Edits to a nanobody against a DUF6455 domain-containing protein

The target was a DUF6455 domain-containing protein from Aliiroseovarius.

Target sequence: MKDTIRQGFAYHADLVERMAATQGLNLTEELEAGRISFTGLDDAVHRCMQCSDPEGCQLWLDNHEGGSHSSPEICQNRGLFKRLG

Starting nanobody, numbered sequentially along the chain: QVQLVESGGGLVQAGGSLRLSCAASGSISSKSGMGWYRQAPGKQRELVAAIISGDYAIYADSVKGRFTISRDNAKNTVYLQMNSLKPGDTAVYYCNLSTRRYGGEYTYWGQGTQVTVSS

This is the structural model for those sequences.
Amino acid sequence: MKDTIRQGFAYHADLVERMAATQGLNLTEELEAGRISFTGLDDAVHRCMQCSDPEGCQLWLDNHEGGSHSSPEICQNRGLFKRLG
Amino acid sequence: QVQLVESGGGLVQAGGSLRLSCAASGSISSKSGMGWYRQAPGKQRELVAAIISGDYAIYADSVKGRFTISRDNAKNTVYLQMNSLKPGDTAVYYCNLSTRRYGGEYTYWGQGTQVTVSS
């Protein structure tokens, strides 16, 4: 994990999973249910890679480990999380 | 048209290993995700493992540390290395492919391969 933490895709995949968790979503369960596909998850990670402030996102996540009613406004996956929630 | 062919299933003793393969034929986008689901009799289908861009792997908690998913791009084939098998791993294992073409998303399923783990 440490050696891959700054790789574009893997770093953002972790952010997407953590952000979903703050919304009460388990992405593995969403995949099992078919509510998101493998390409849909891949798209979500790529949308996160378009974020202008990933470090701000990480700080937000560090401060919301107990959960949140909504994603921060900068999150490129707000729509996905609303659809799944 | 994409077709998925699973292989590698069979009967194995608890503690043993198996390697499942799923070969995809036809045109596959570089943004395809592949993975494995399993279903035991009387149970709901569950995700086992998936591999997406950058060879990023996703595992169900029940198989973490025991199973490894990998991909051979030259063969359009995904593998599931299954170590330390338990009787609870007995199920039909289904390969799944998600891919995008012509603005659409397509999902394909294999026919399944039986894995039976005896004590």
């Amino acid at each position: 994990m440490k050696d891959t933490i700054r790789q574009g895709f893997a770093y953002h995949a972790d952010l997407v999973e953590r952000m979903a968790a703050t919304q009460g979503l388990n992405l593995t369960e969403e995949l099992e249910a078919g509510r998101i596909s493998f390409t849909g998850l891949d798209d979500a990670v790529h949308r996160c890679m378009q974020c202008s402030d990933p470090e701000g996102c990480q700080l937000w996540l560090d401060n919301h480990e107990g959960g949140s009613h909504s994603s921060p406004e900068i999150c490129q996956n707000r729509g996905l999380f609303k659809r799944l929630g | 048209q994409v077709q998925l062919v699973e292989s590698g299933g069979g009967l194995v003793q608890a503690g043993g290993s198996l390697r499942l393969s799923c070969a995809a034929s036809g045109s596959i986008s570089s943004k395809s995700g592949m993975g494995w689901y399993r279903q035991a009799p009387g149970k709901q289908r569950e995700l086992v493992a998936a591999i997406i861009s950058g060879d990023y792997a996703i595992y169900a908690d029940s198989v973490k540390g025991r199973f490894t998913i990998s991909r051979d791009n030259a063969k359009n084939t995904v593998y599931l290395q299954m170590n330390s098998l338990k009787p609870g791993d007995t199920a039909v294992y289904y390969c799944n492919l998600s891919t995008r073409r012509y603005g659409g998303e397509y999902t394909y399923w294999g026919q399944g391969t039986q894995v039976t783990v005896s004590s």

All structures and effects on binding were computed, and none was measured experimentally.

The edits p.Ile52Pro, p.Tyr56Asn and p.Ser98Asn were predicted to diminish affinity greatly relative to the starting design, the initial running best. In CDR2, binder Ile52 had rested against target Phe9, Phe38 and Leu41, and binder Tyr56 against target Phe9, Ala10 and Ala13. Binder Ser98 in CDR3 had touched target Phe38 and Thr39. The mutant could not be placed reliably, perhaps because proline and asparagine covered this hydrophobic surface poorly.

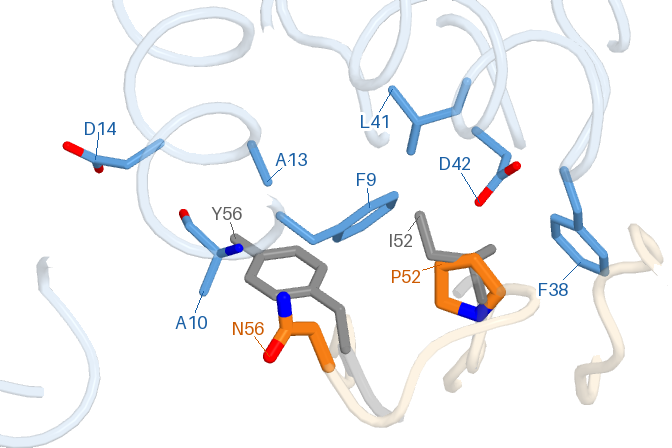
Binder p.Tyr56Asn and p.Ile52Pro laid onto the earlier pose near target Phe9, Ala13 and Phe38, with old side chains gray, new ones orange and target residues blue. Here and below, any dashes link polar atoms that lie close in one sampled model; the text counts only contacts that most of the models share.

With p.Tyr56Pro, p.Ile58Leu and p.Asn96Leu, predicted binding was weakened relative to the running best. Binder Ile58 in CDR2 had contacted target Leu31, and binder Asn96 in CDR3 had contacted target Phe38. The new pose was uncertain. Both leucines offered nonpolar surface, but proline removed the aromatic ring at binder position 56 and may have strained the backbone.

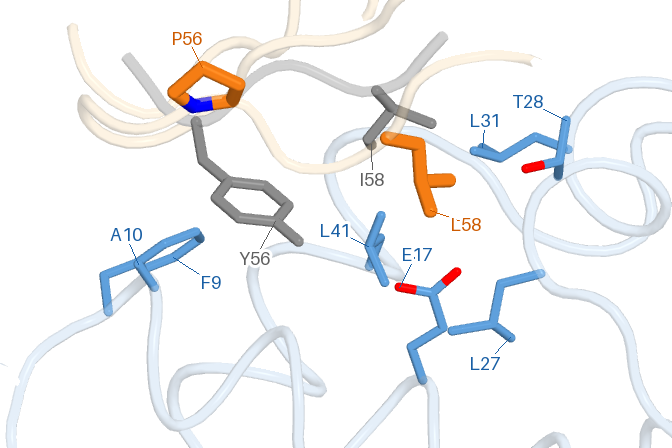
Binder p.Tyr56Pro and p.Ile58Leu near target Phe9, Ala10 and Leu31.

For the binder carrying p.Tyr56Arg and p.Ser98Arg, the modeled association was strongly disfavored relative to the running best. No dependable pose emerged. Long, charged side chains plausibly suited neither the nonpolar patch around target Phe9 nor the site beside target Phe38 and Thr39 that a small serine had occupied.

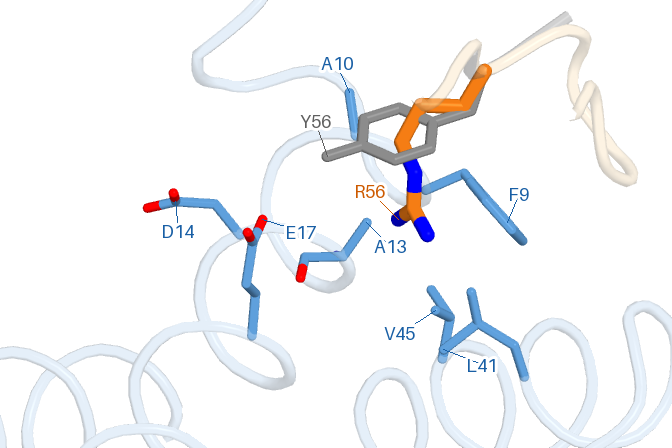
Binder p.Tyr56Arg laid onto the earlier pose near target Phe9, Ala10, Ala13 and Glu17.

The pair p.Ile52His and p.Ser53Thr was expected to reduce affinity sharply. Binder Ser53 in CDR2 had touched target Phe9 and hydrogen-bonded to target Asp42 through both backbone and side chain. The mutant's contacts remained unresolved. Threonine kept the hydroxyl but added a possibly crowding methyl group, while histidine brought polar atoms to a hydrophobic site.

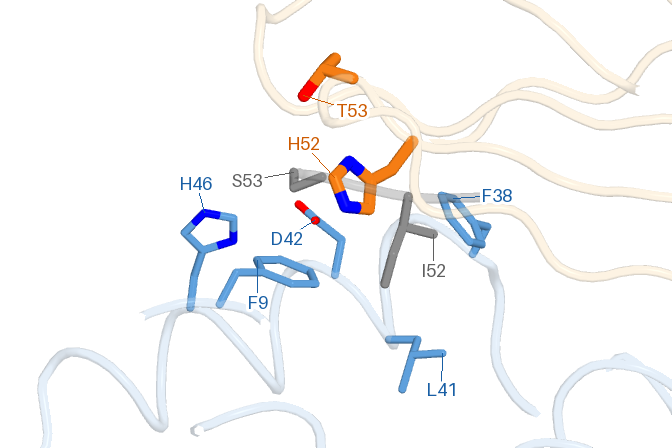
Binder p.Ile52His and p.Ser53Thr near target Phe9, Phe38, Leu41 and Asp42.

The edits p.Gly35Ala and p.Ile58Val gave weaker predicted binding than the running best. Binder Gly35 in CDR1 had only grazed target Phe38. Alanine may have lacked room there, or valine may have reached target Leu31 less well than isoleucine, but the pose was too uncertain to tell.

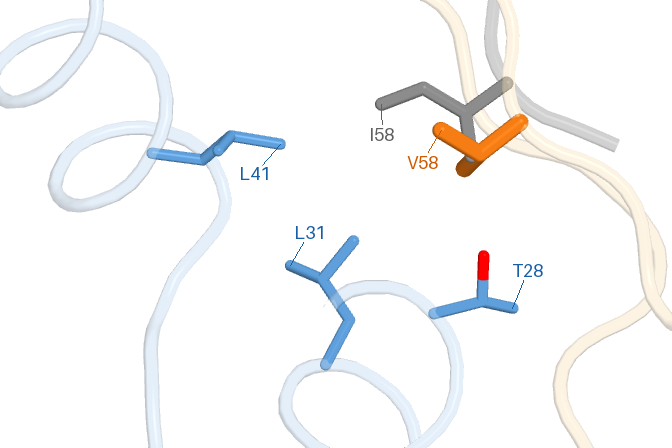
Binder p.Ile58Val near target Thr28, Leu31 and Leu41.

With p.Ser53Thr and p.Ser98Arg, the computed association was disfavored relative to the running best. Both edits enlarged binder serines that lay directly against the target, one at Phe9 and Asp42, the other at Phe38 and Thr39. Crowding was a possible cause, although no reliable pose was available to show it.

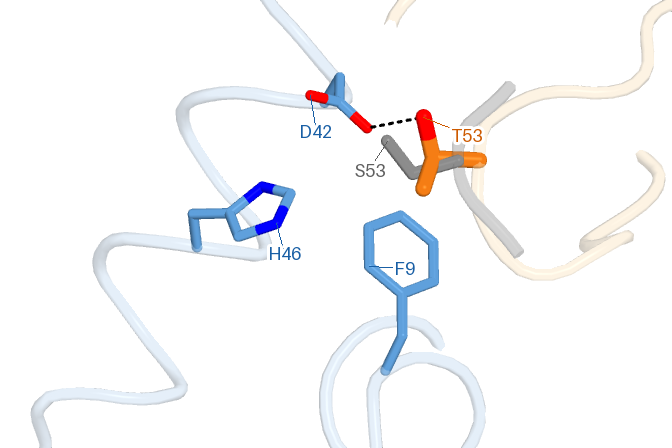
Binder p.Ser53Thr near target Phe9, Asp42 and His46.

Together, p.Ser53His, p.Asn96Trp and p.Glu105Thr were predicted to lower affinity substantially. Binder Glu105 in CDR3 had hydrogen-bonded to target Ser37 and Thr39, which a shorter threonine might not reach. The other edits put rings where small side chains had met target Asp42 and Phe38. The placement was again doubtful, and the running best remained the starting design.

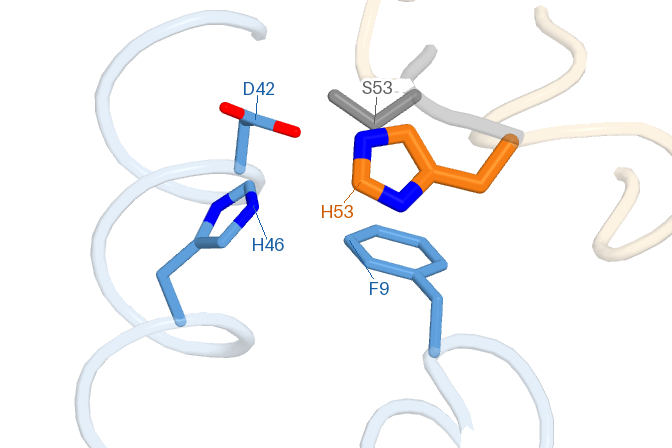
Binder p.Ser53His near target Phe9, Asp42 and His46.

For p.Lys31Arg and p.Glu105Tyr, predicted binding improved relative to the running best. In CDR1, binder Lys31 had scarcely reached target Thr39 and Asp42, whereas arginine formed salt bridges with target Asp42 and Asp43 and leaned on and hydrogen-bonded to target His46. Binder Tyr105 gave up the glutamate's hydrogen bonds but lay against target Thr39, Gly40 and Asp43, hydrogen-bonding to the last. Binder Ser98 also gained hydrogen bonds to target Ser37 and Thr39. Removing a negative charge and extending a positive one probably suited this acidic stretch. Both edits were carried forward.

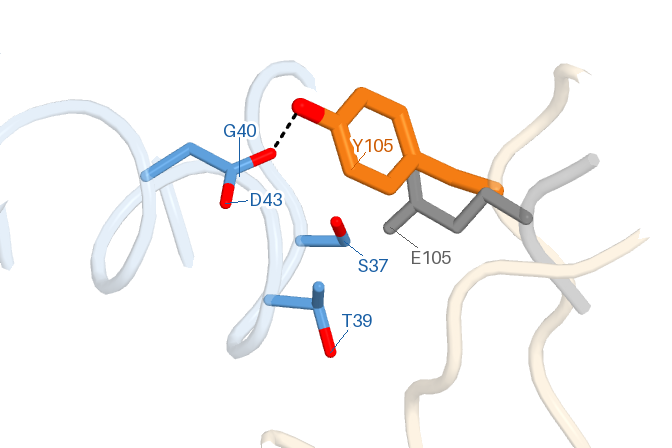
Binder p.Glu105Tyr near target Ser37, Thr39, Gly40 and Asp43.

For the binder carrying p.Gly35Pro and p.Ile52Thr, the modeled association was far less favorable than for the new running best. Binder Ile52 had by then contacted target Asp42 as well as Phe9, Phe38 and Leu41. No trustworthy pose was found. Threonine offered less nonpolar surface, and proline may have distorted the binder strand near target Phe38.

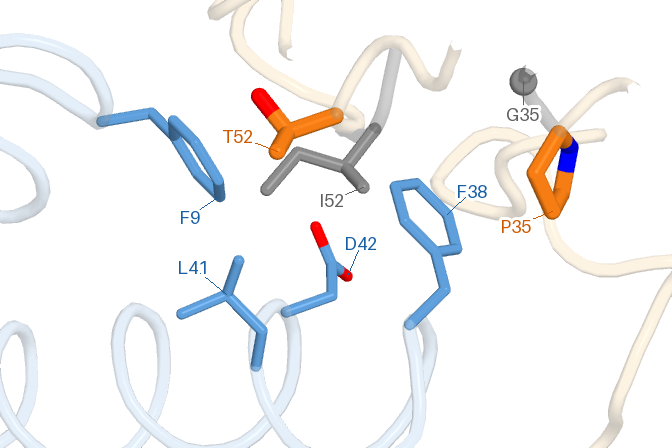
Binder p.Ile52Thr and p.Gly35Pro near target Phe9, Phe38, Leu41 and Asp42.

The edits p.Met34Tyr and p.Ile52Trp were predicted to diminish affinity markedly. Binder Met34 in CDR1 had made only marginal contact with target Phe38. This residue usually points into a nanobody's core, where tyrosine could disturb the fold. Tryptophan, although hydrophobic, may have been too large for the space between target Phe9, Phe38 and Leu41. The binding mode stayed unresolved.

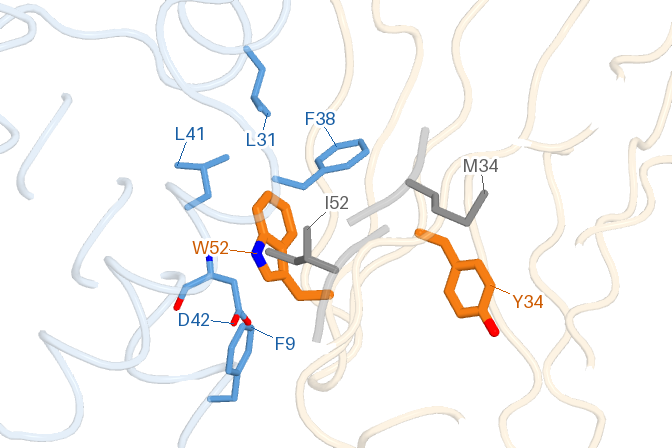
Binder p.Ile52Trp and p.Met34Tyr near target Phe9, Phe38 and Leu41.

With p.Thr99Leu and p.Tyr105His, predicted binding was stronger than for the running best. Binder Leu99 in CDR3 only brushed target Thr39, as threonine had. Binder His105 no longer rested on target Asp43 but kept the hydrogen bond to it, stayed against target Thr39 and Gly40, and added a hydrogen bond to Thr39. Binder Ser98 lost its own backbone's bond to that residue. The smaller polar ring may have fitted better, though its effect was not separated from the leucine's. Both edits were retained.

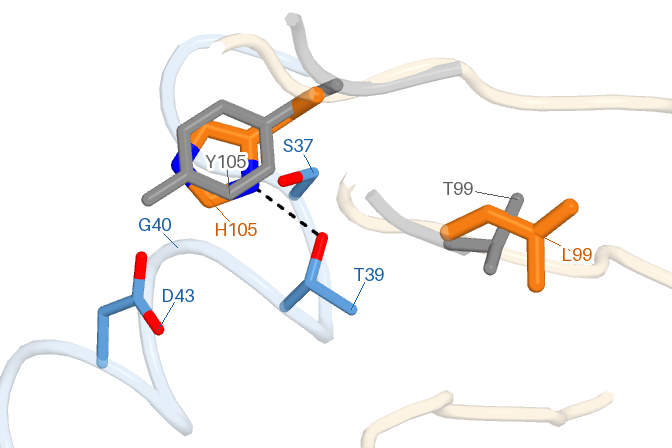
Binder p.Tyr105His and p.Thr99Leu near target Ser37, Thr39, Gly40 and Asp43.

For the binder carrying p.Gly33Asp, p.Ile52Leu and p.Gly54Tyr, the computed association was favored over the running best. In CDR2, binder Gly54 had made no steady contact, whereas tyrosine lay along target Ile5, Arg6 and Phe9 and hydrogen-bonded to target His46 and, through its backbone, to target Arg6. Binder Leu52 kept the hydrophobic contacts of isoleucine but not the one with target Asp42. In CDR1, binder Asp33 pressed against target Phe38 and Thr39, which glycine had only skimmed, and also met the like-charged target Asp42.

Elsewhere, binder Leu47 gained contact with target Thr28, while binder Arg31 lost its salt bridges and its hydrogen bond to target His46. The added contact surface presumably outweighed these losses, but no edit was tested alone. All three were carried forward.

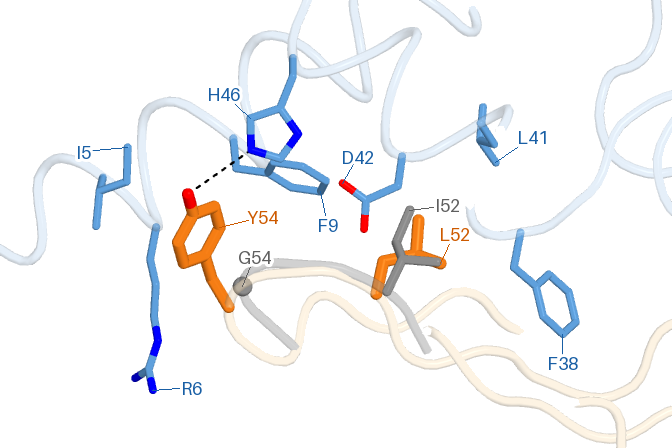
Binder p.Ile52Leu and p.Gly54Tyr near target Ile5, Arg6, Phe9, Phe38 and His46.

The combination of p.Tyr54Trp, p.Asn96Trp and p.Thr107His was expected to reduce affinity greatly. It removed the binder tyrosine that bonded to target His46, added bulk beside target Phe38, and replaced a CDR3 threonine that had lightly touched target Ser37. The mutant could not be positioned with confidence, so any clash was conjectural.

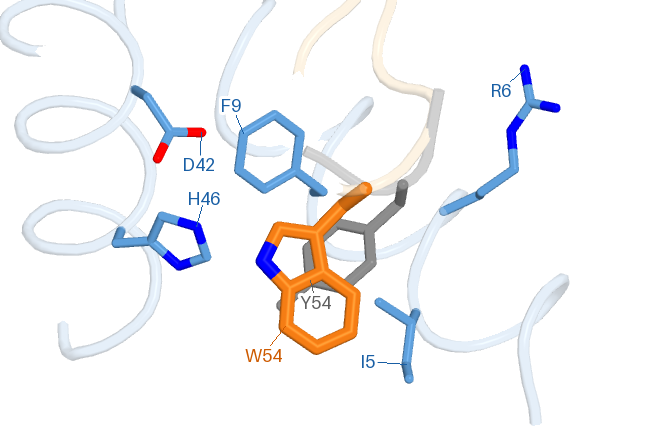
Binder p.Tyr54Trp near target Ile5, Arg6, Phe9 and His46.

For p.Tyr56Phe and p.Leu99Phe, predicted binding was much weakened relative to the running best. Binder Phe56 kept the contacts with target Phe9, Ala10 and Ala13, while binder Phe99 lost steady touch with the target. Binder Asp33 left target Thr39, and the framework residue Tyr37 lost its hydrogen bond to the backbone of target Leu31 and its contact with target Glu32. New contacts linked binder Ser53, Ile58 and Asp61 to target His46, Leu31 and Glu32, respectively. These mixed changes did not clearly explain so large a decline.

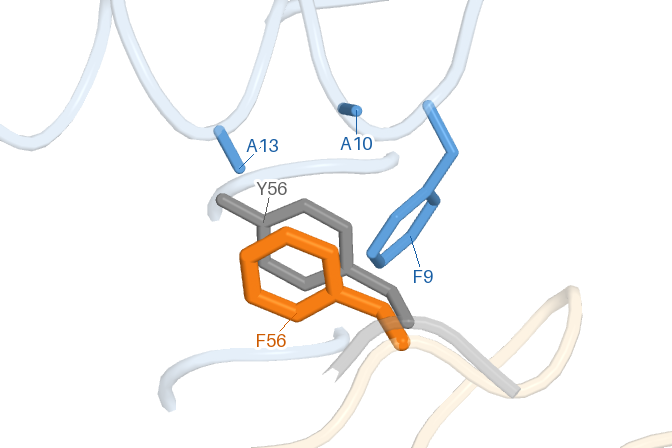
Binder p.Tyr56Phe near target Phe9, Ala10 and Ala13.

With p.Tyr54Trp and p.Leu99His, the modeled association was heavily disfavored relative to the running best. Binder Trp54 still covered target Ile5, Arg6 and Phe9 and also reached target Met49, but lacked the tyrosine's hydrogen bonds to target Arg6 and His46. Binder His99 gained a backbone hydrogen bond to target Thr39, while binder Asp33, Tyr37 and Leu47 each lost some contact. The added contacts apparently did not compensate for those lost.

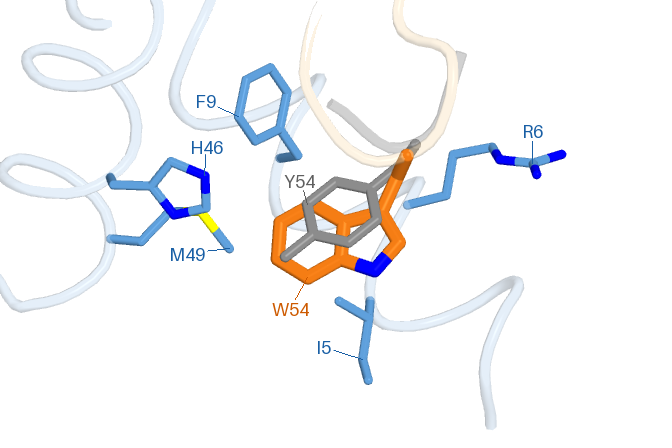
Binder p.Tyr54Trp near target Ile5, Arg6, Phe9, His46 and Met49.

The edits p.Asn96Trp and p.Leu99Ser were predicted to cause a large drop in affinity. Binder Trp96 contacted target Phe38, as asparagine had, and binder Ser99 stayed at the margin of target Thr39. Binder Arg100 gained a hydrogen bond to the Thr39 backbone, but binder Asp33 lost contact with target Phe38, and binder Arg45 and Tyr54 lost hydrogen bonds to target Glu32 and His46, respectively. The bulky indole may have displaced its neighbors, consistent with the poor predictions for every mutant containing it.

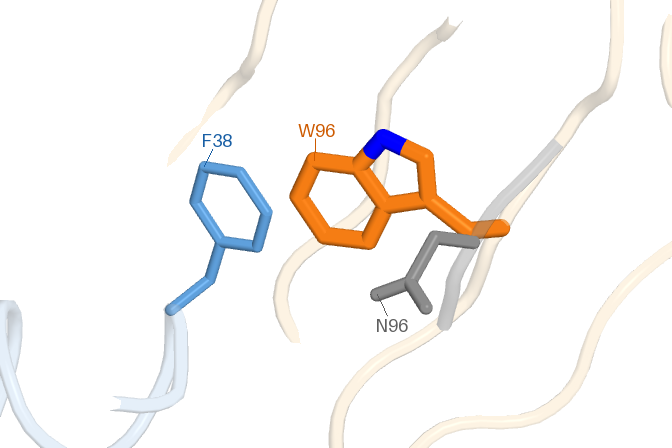
Binder p.Asn96Trp beside target Phe38.

The pair p.Ser53Asn and p.Ser98Tyr left predicted binding far weaker than that of the running best. Binder Ser53 had hydrogen-bonded to target Asp42, and binder Ser98 to both the side chain and backbone of target Thr39. No firm pose was obtained. Both replacements could form hydrogen bonds, but probably not at the short range that serine allowed.

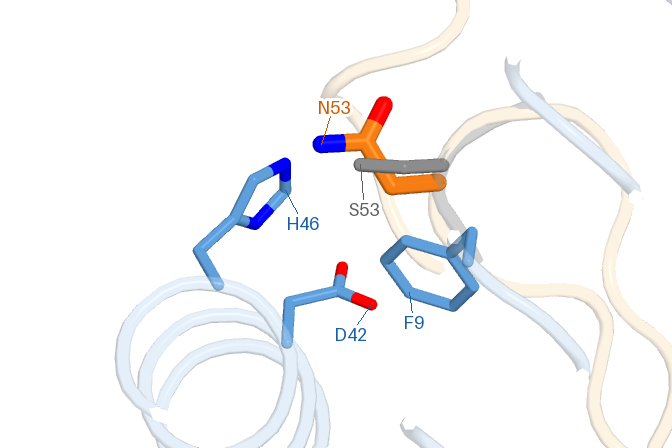
Binder p.Ser53Asn near target Phe9, Asp42 and His46.

For the binder carrying p.Ser53Asp and p.Tyr56Met, the computed association was disfavored relative to the running best. Binder Met56 preserved the contacts with target Phe9, Ala10 and Ala13. Binder Asp53 kept the backbone hydrogen bond to target Asp42 but exchanged the side-chain bond for a close approach of like charges. It also bonded to target His46, which binder Tyr54 ceased to do, and binder Asp33 lost contact with target Asp42. Charge repulsion probably contributed to the decline.

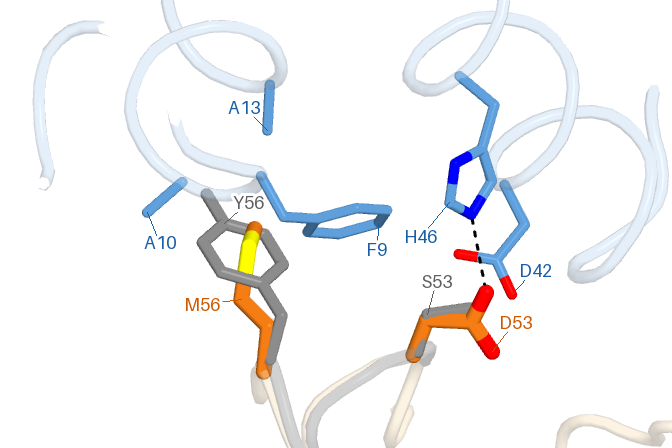
Binder p.Ser53Asp and p.Tyr56Met near target Phe9, Ala13, Asp42 and His46.

The best design overall carried p.Lys31Arg, p.Gly33Asp, p.Ile52Leu, p.Gly54Tyr, p.Thr99Leu and p.Glu105His. It was predicted to bind far better than the starting design, with a confidently modeled interface.

Final sequence: QVQLVESGGGLVQAGGSLRLSCAASGSISSRSDMGWYRQAPGKQRELVAAILSYDYAIYADSVKGRFTISRDNAKNTVYLQMNSLKPGDTAVYYCNLSLRRYGGHYTYWGQGTQVTVSS

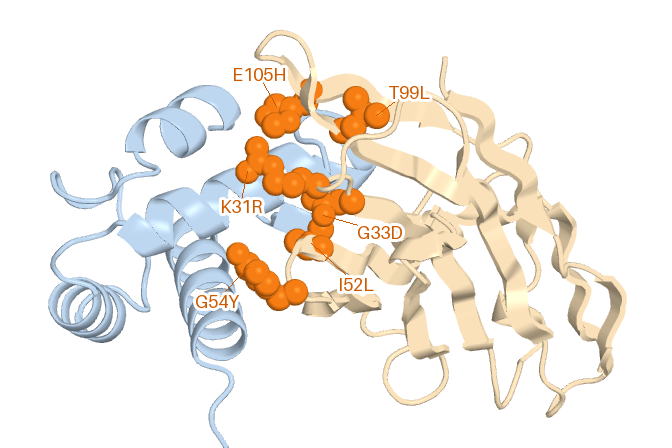
The whole final complex, with the target pale blue, the binder pale orange and side chains that differ from the start as orange spheres.

Because edits always came in groups, preferences at single positions remained inferences. The predictions favored a binder that covered the helical surface around target Phe9, Phe38 and Leu41, using a medium-sized aliphatic residue at binder position 52 and tyrosines at 54 and 56, with Tyr54 also bonding to target Arg6 and His46. Small side chains were favored close to the target, namely binder Ser53 at target Asp42, Ser98 at target Thr39, and Asn96 and Ala50 at target Phe38. Binder framework residues Tyr37, Arg45 and Leu47 held the region around target Leu31 and Glu32.

Near target Asp42 and Asp43, the predictions favored positive or hydrogen-donating side chains such as binder Arg100 and His105, although binder Asp33 was tolerated. They disfavored mutants that replaced binder Gly35, Tyr56 or Leu99, the last for unclear reasons. The changes they suggested avoiding were proline, polar or oversized residues at binder position 52, tryptophan at 54 or 96, and anything larger than serine at 53 or 98.